**Biochemist:** The target is 4a-hydroxytetrahydrobiopterin dehydratase from an unclassified Chloroflexota bacterium, possibly just one domain of it.

Its sequence is: MQENKNNIINLRNFVDTYLDWKVISPVDQKFLPFHEQLIREYEFSSDKHTYEFAYAVLVLAEKHNHHPTLIAEWHKVTLVWSTHSQKTITELDIEMAKLSDEIYQKIINREF

The starting minibinder, 64 residues long, is: QPTIRLRFEYDDDGNAYAEVEVEIDGNTLTYIYPFPADDDDKSDERHDFYEFLLSLLTIFIKYQ

Co-folded model of the target and the binder:
């Protein structure tokens, strides 16, 4: 009970602070048995930056042994973080989302 | 413009698979790789898969 309440409060505080992240429930997803997931789309000015971001996120995922759904397409990457073993969003997912945003900021701030 | 989708699929037994879908010029190729449990004894297969993904992204980066 206390752990679930703290997780709900932490998730609410996160999405209230990080406005580009949204909570979704999987619908029509044949590979997603999770009930809730964190999703964000990242936009880029070039394909090179798009794939550099995807590369850096995969390096991050390996380092933390926690892997996202990642869709890299024309000037956009979509990331989905969730914890399969718990069928929900955990504090690790929130941490991964924050680190993903830091990677994004580093990449777009090098444009000049 | 290539599209790369990486998803993790879990079967009823909890085994993980990584599905990689690559779309180039209207053609779609799908690869499904076992993604073994995350421990040091099984890292060779996971490392090989991860190196494949990183190599693919490196090619797309250089194509620009």

What does the site look like?

**Structural biologist:** The target offers a helical face from D47 to E62, a strand from T69 to E73, and loops carrying H67 and H84. The binder's first strand pairs with that strand, while its first helix lies on the helical face. All structures and effects on binding here are computed judgments of a predicted interface, not measurements. Each variant is built on and compared with the best design so far, the template.

**Biochemist:** What do Q1→G, F35→V, K42→A and Y50→R do?

**Structural biologist:** This variant underperforms in silico, so the starting design stays. There, Q1 hydrogen-bonds to target D47, and Y50 rests against target L58, E62 and H67. The variant cannot be placed reliably on the target, so no single mutation can be blamed.

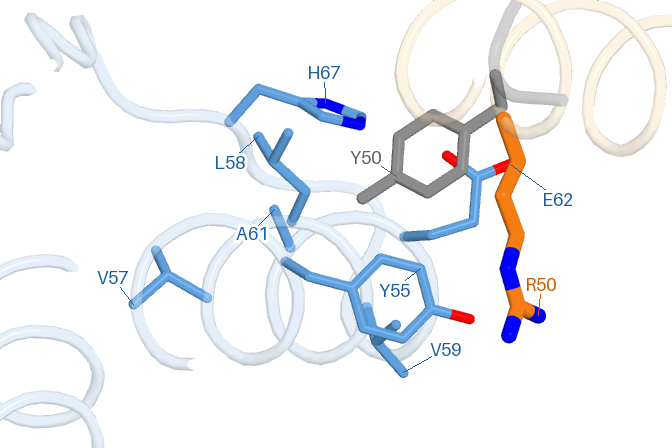
Binder Y50→R near target L58, E62 and H67, with the old side chain gray, the new one orange and target residues blue. Dashes in these pictures mark polar contacts in a single prediction; a bond that most other predictions lack is treated as absent in the text.

**Biochemist:** And T58→K, in the first helix?

**Structural biologist:** It outperforms the start in silico and becomes the template. Threonine only grazes target Y55, whereas lysine packs against it, probably because its long aliphatic stem can reach the ring. The strand pairing also gains backbone hydrogen bonds, from binder L6 to target A72 and from binder F8 to target L70.

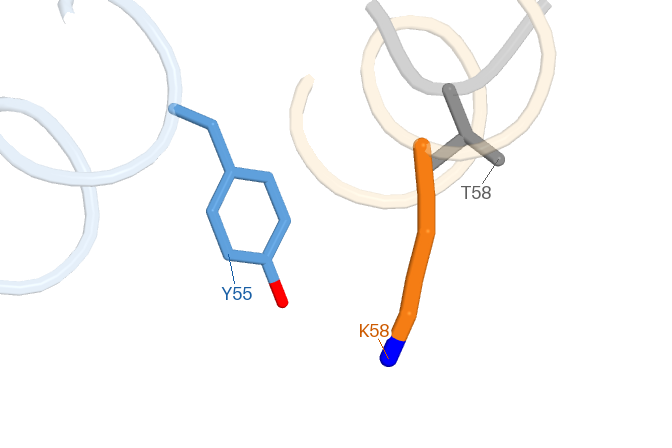
Binder T58→K beside target Y55.

**Biochemist:** How about E9→R, L57→F, F60→M and I61→V?

**Structural biologist:** Together they underperform in silico and are dropped. F57 adds contact with target L58, but R9 loses target T69, M60 loses target Y51, and the smaller V61 gives up target K48, E52 and Y55, touching D47 and Y51. The binder shifts, perhaps because its reshaped helix face fits less well.

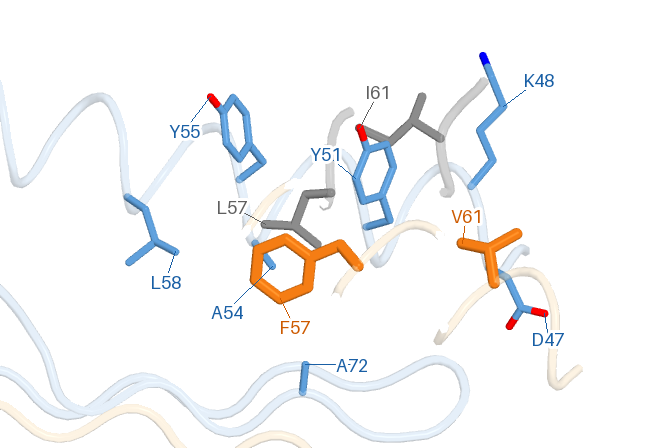
Binder L57→F and I61→V near target K48, Y51, Y55 and L58.

**Biochemist:** What about T3→D and E9→D, in the first strand?

**Structural biologist:** The pair underperforms in silico, leaving the template unchanged. D9 gains a hydrogen bond to target T69, while position 3 loses its faint contact with target D47 and Y51. Repulsion between D3 and target D47 is plausible, but neither mutation is tested alone.

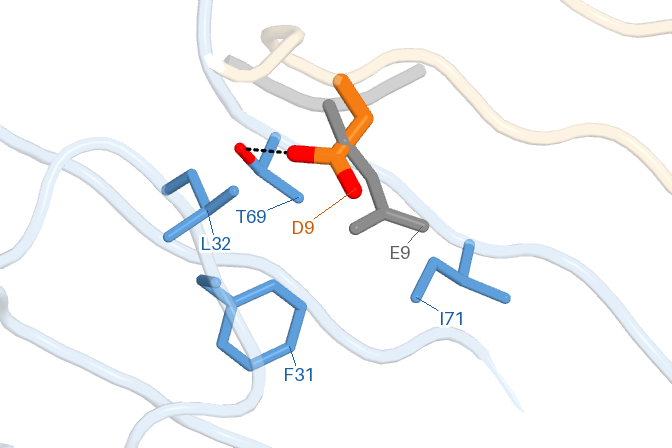
Binder E9→D near target T69 and I71.

**Biochemist:** And F8→I with S43→D?

**Structural biologist:** In silico this outperforms the template, and both mutations carry forward. I8 keeps the backbone bond to target L70 and adds packing against target L58. Beta-branched isoleucine suits a strand, which may help. Position 43, in the helix, has no lasting target contact either way, though it could contribute indirectly.

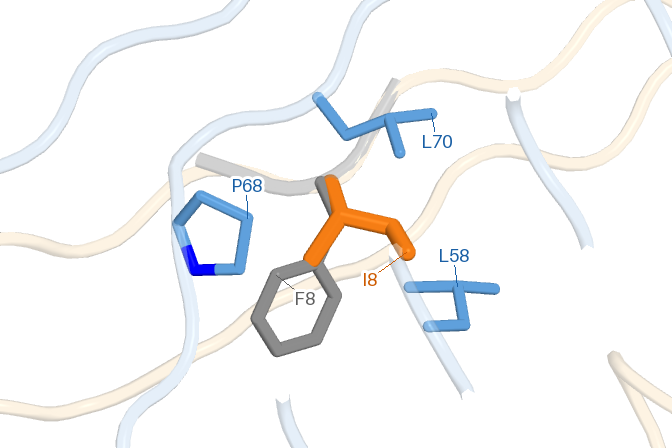
Binder F8→I among target L58, P68 and L70.

**Biochemist:** What comes of I4→L, P34→I and Y50→R?

**Structural biologist:** The variant outperforms in silico and takes over as template. R50 gives up tyrosine's contact with target L58, but stays against E62 and H67 and forms a salt bridge with E62. L4 holds target Y51 as isoleucine does, and position 34 lies off the interface. The charge pairing is a likely contributor, but Y50→R also appears in the unsuccessful first variant, so the accompanying mutations or the template must matter.

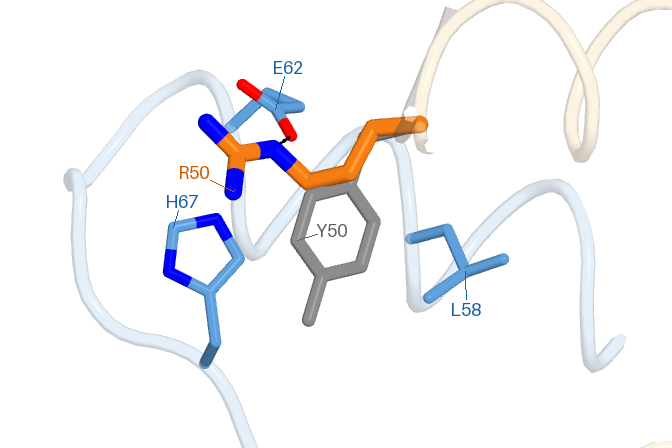
Binder Y50→R beside target L58, E62 and H67.

**Biochemist:** How do R5→K, V22→I, D39→E and E51→R fare?

**Structural biologist:** They outperform in silico, and all are kept. On the first strand, K5 retains target E73 and also reaches W74; the other three make no consistent target contact. Binder Y10 and D12 now hydrogen-bond to target H84 in place of binder D11. The gain may come from both ends of this strand.

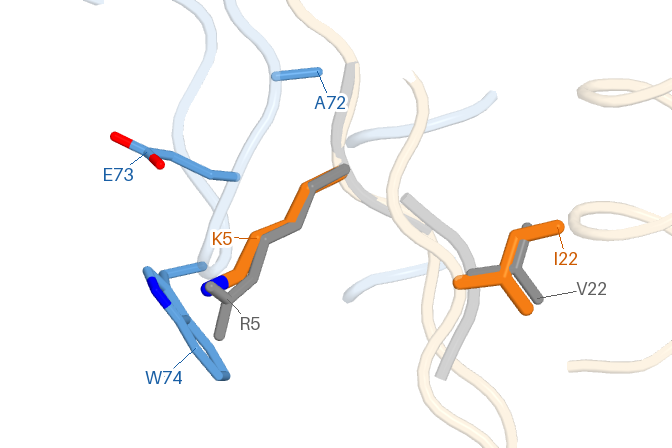
Binder R5→K and V22→I, with target A72, E73 and W74.

**Biochemist:** And Y33→K, L53→V and F60→M?

**Structural biologist:** The result is about level in silico, so the template stands. Methionine covers target Y51 as phenylalanine does, suggesting that either hydrophobic side chain serves. Position 53 still only brushes target L58, and position 33 stays out of the interface.

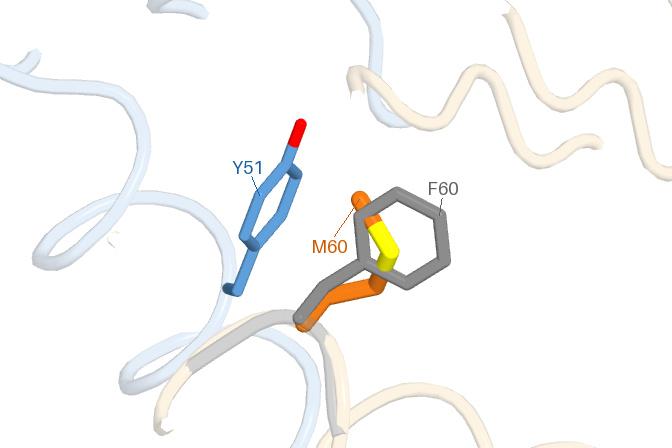
Binder F60→M beside target Y51.

**Biochemist:** What if F60→M comes with R7→I?

**Structural biologist:** That roughly matches the template in silico and is not adopted. M60 again meets target Y51, and isoleucine takes over arginine's contact with target I71, so the charge at position 7 seems dispensable.

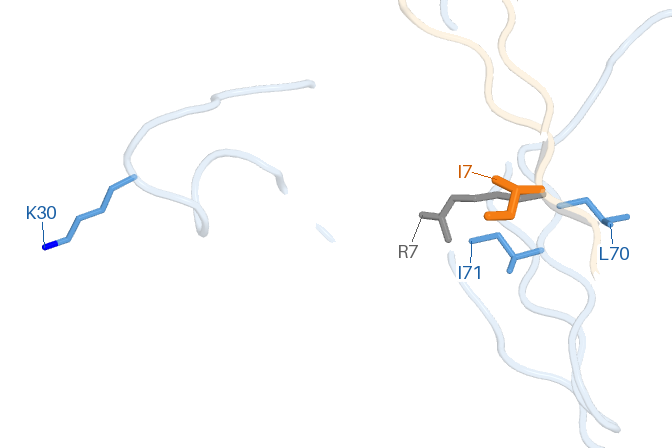
Binder R7→I near target K30, L70 and I71.

**Biochemist:** What happens with T3→V and I61→K?

**Structural biologist:** This variant underperforms by a wide margin in silico and is discarded. In the template's helix, I61 nestles among target K48, Y51, E52 and Y55. Lysine holds none of them, the binder moves, and R50 no longer packs against target E62. Position 3 has little contact to lose, so I suspect the cost lies in putting a charge where a hydrophobic side chain fits.

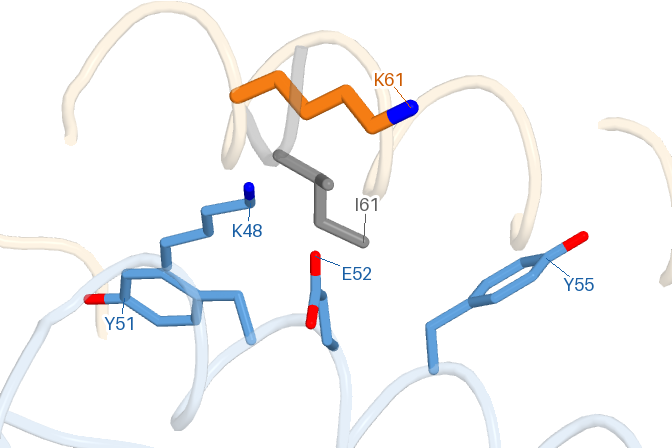
Binder I61→K with target K48, Y51, E52 and Y55.

**Biochemist:** And R7→K, Y10→N, E23→D and F60→R?

**Structural biologist:** They underperform heavily in silico, and none is kept. In the template, R7 touches target I71, Y10 lies against target H67, P68 and H84, and F60 covers target Y51. The variant has no trustworthy binding position to compare. Trading two aromatic side chains for polar ones may be responsible, but their effects cannot be separated.

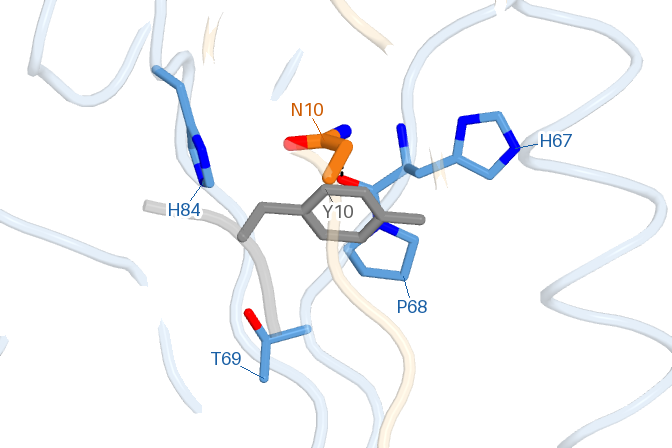
Binder Y10→N near target H67, P68 and H84.

**Biochemist:** How about Y10→E, I59→V and Q64→N?

**Structural biologist:** In silico it is roughly a tie, and the template remains. E10 loses target H67 and P68 but keeps its packing and backbone bond with H84. The terminal N64 keeps target K48 and loses Y51, while position 59 makes no regular contact. The ring at position 10 thus looks optional, which turns suspicion toward F60→R in the previous variant without proving it.

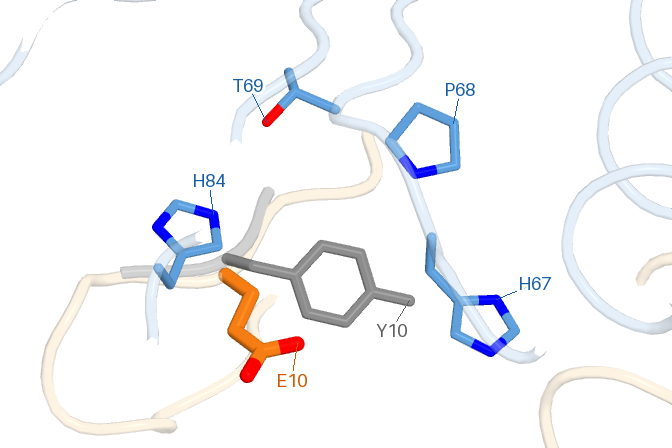
Binder Y10→E near target H67, P68 and H84.

**Biochemist:** What do E9→A, D11→E and L53→I give?

**Structural biologist:** A variant that underperforms in silico and is set aside. Before and after, these positions only skim target T69, H84 and L58, respectively. Binder D12 trades packing on target K87 for H35, but the contacts do not really explain the decline.

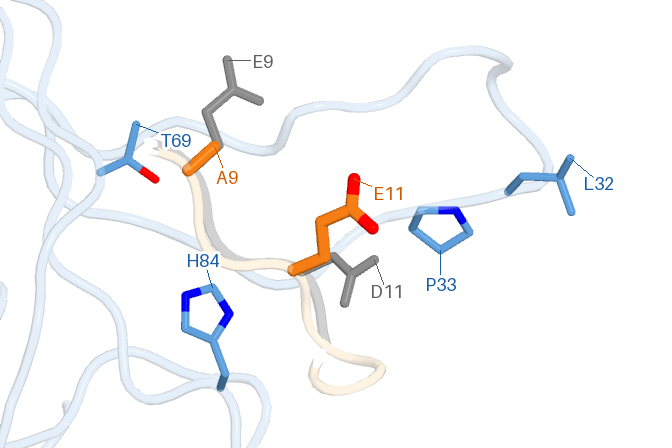
Binder D11→E and E9→A, with target P33, T69 and H84.

**Biochemist:** And R7→D, D12→A and L54→I?

**Structural biologist:** They perform on par with the template in silico and are not carried forward. D7 still touches target I71, and I54 keeps leucine's contacts with target Y55, L58 and V59. In the loop, A12 loses aspartate's hydrogen bonds to target H35 and H84, though a backbone bond to K87 may compensate.

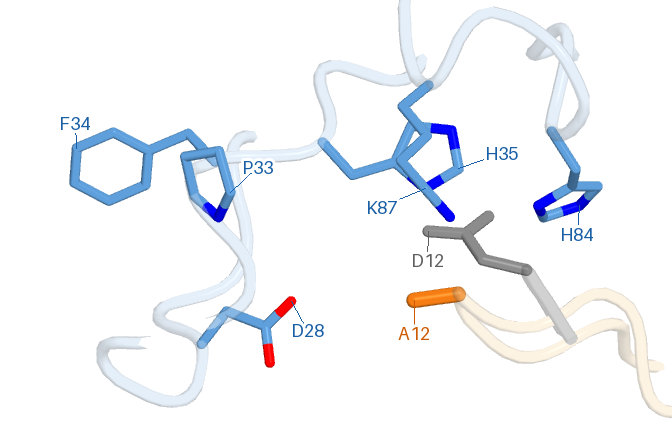
Binder D12→A near target H35, H84 and K87.

**Biochemist:** What about N27→E and K42→A?

**Structural biologist:** Performance is essentially unchanged in silico, so the template holds. These positions, in the third strand and a loop, make no sustained target contact before or after, which probably explains the indifference.

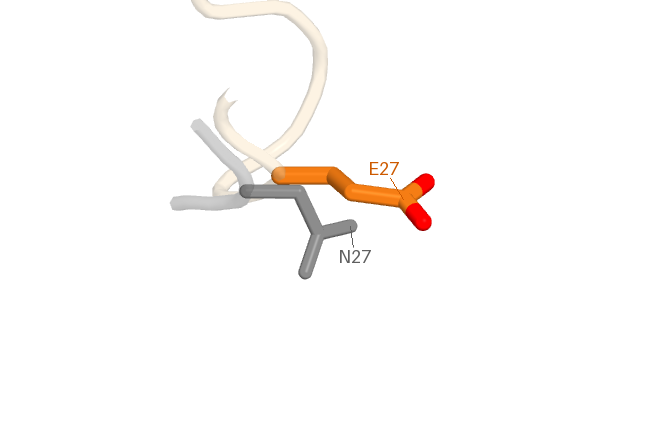
Binder N27→E, with no target residue close enough to draw.

**Biochemist:** And L6→F with R7→I?

**Structural biologist:** The pair comes out about even in silico and is not retained. F6 keeps the backbone bond to target A72 and adds packing against A54, L70 and A72, while I7 stays on target I71. Binder I8 loses target L58, however, so the larger ring may merely redistribute the packing.

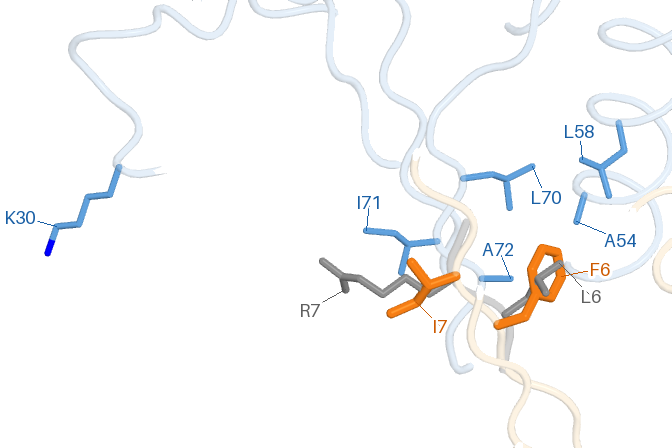
Binder L6→F and R7→I near target A54, L70, I71 and A72.

**Biochemist:** Which design is best overall?

**Structural biologist:** The template carrying I4→L, R5→K, F8→I, V22→I, P34→I, D39→E, S43→D, Y50→R, E51→R and T58→K. It far outperforms the start in silico, with a confidently predicted interface.

Its sequence is: QPTLKLRIEYDDDGNAYAEVEIEIDGNTLTYIYIFPADEDDKDDERHDFRRFLLSLLKIFIKYQ

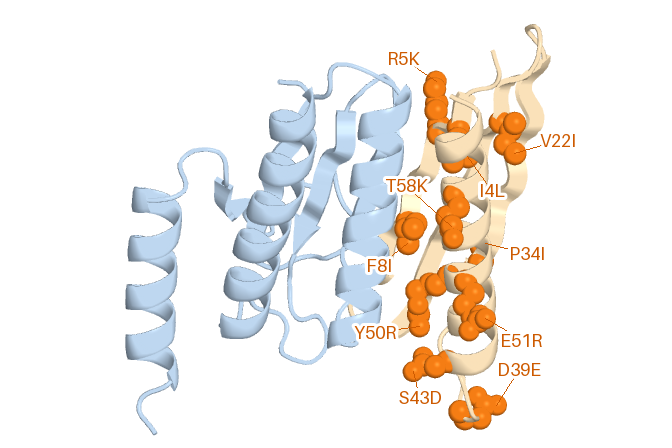
The whole final complex, with the target pale blue, the binder pale orange and side chains that differ from the start as orange spheres.

**Biochemist:** So what does this target want from a binder?

**Structural biologist:** The predictions favor a paired strand beside a largely hydrophobic helix face. On the strand, binder positions 6 and 8 make backbone bonds to target A72 and L70. The favored side chains are aliphatic at 4 and 8, against target Y51 and L58, with lysine at 5 against target E73 and W74.

On the helix, they favor hydrophobic residues at binder positions 54, 57, 60 and 61, around target Y51 and Y55. At the edges, lysine at 58 lies on target Y55 and arginine at 50 pairs with target E62. Only T58→K is tested alone, so the other preferences are inferred from combinations.

Binder positions 7, 10 and 12 tolerate some variety, and extra bulk at 6 brings no evident gain. The predictions argue against a charged or smaller residue at 61 and, more tentatively, against arginine at 60 or aspartate at 3.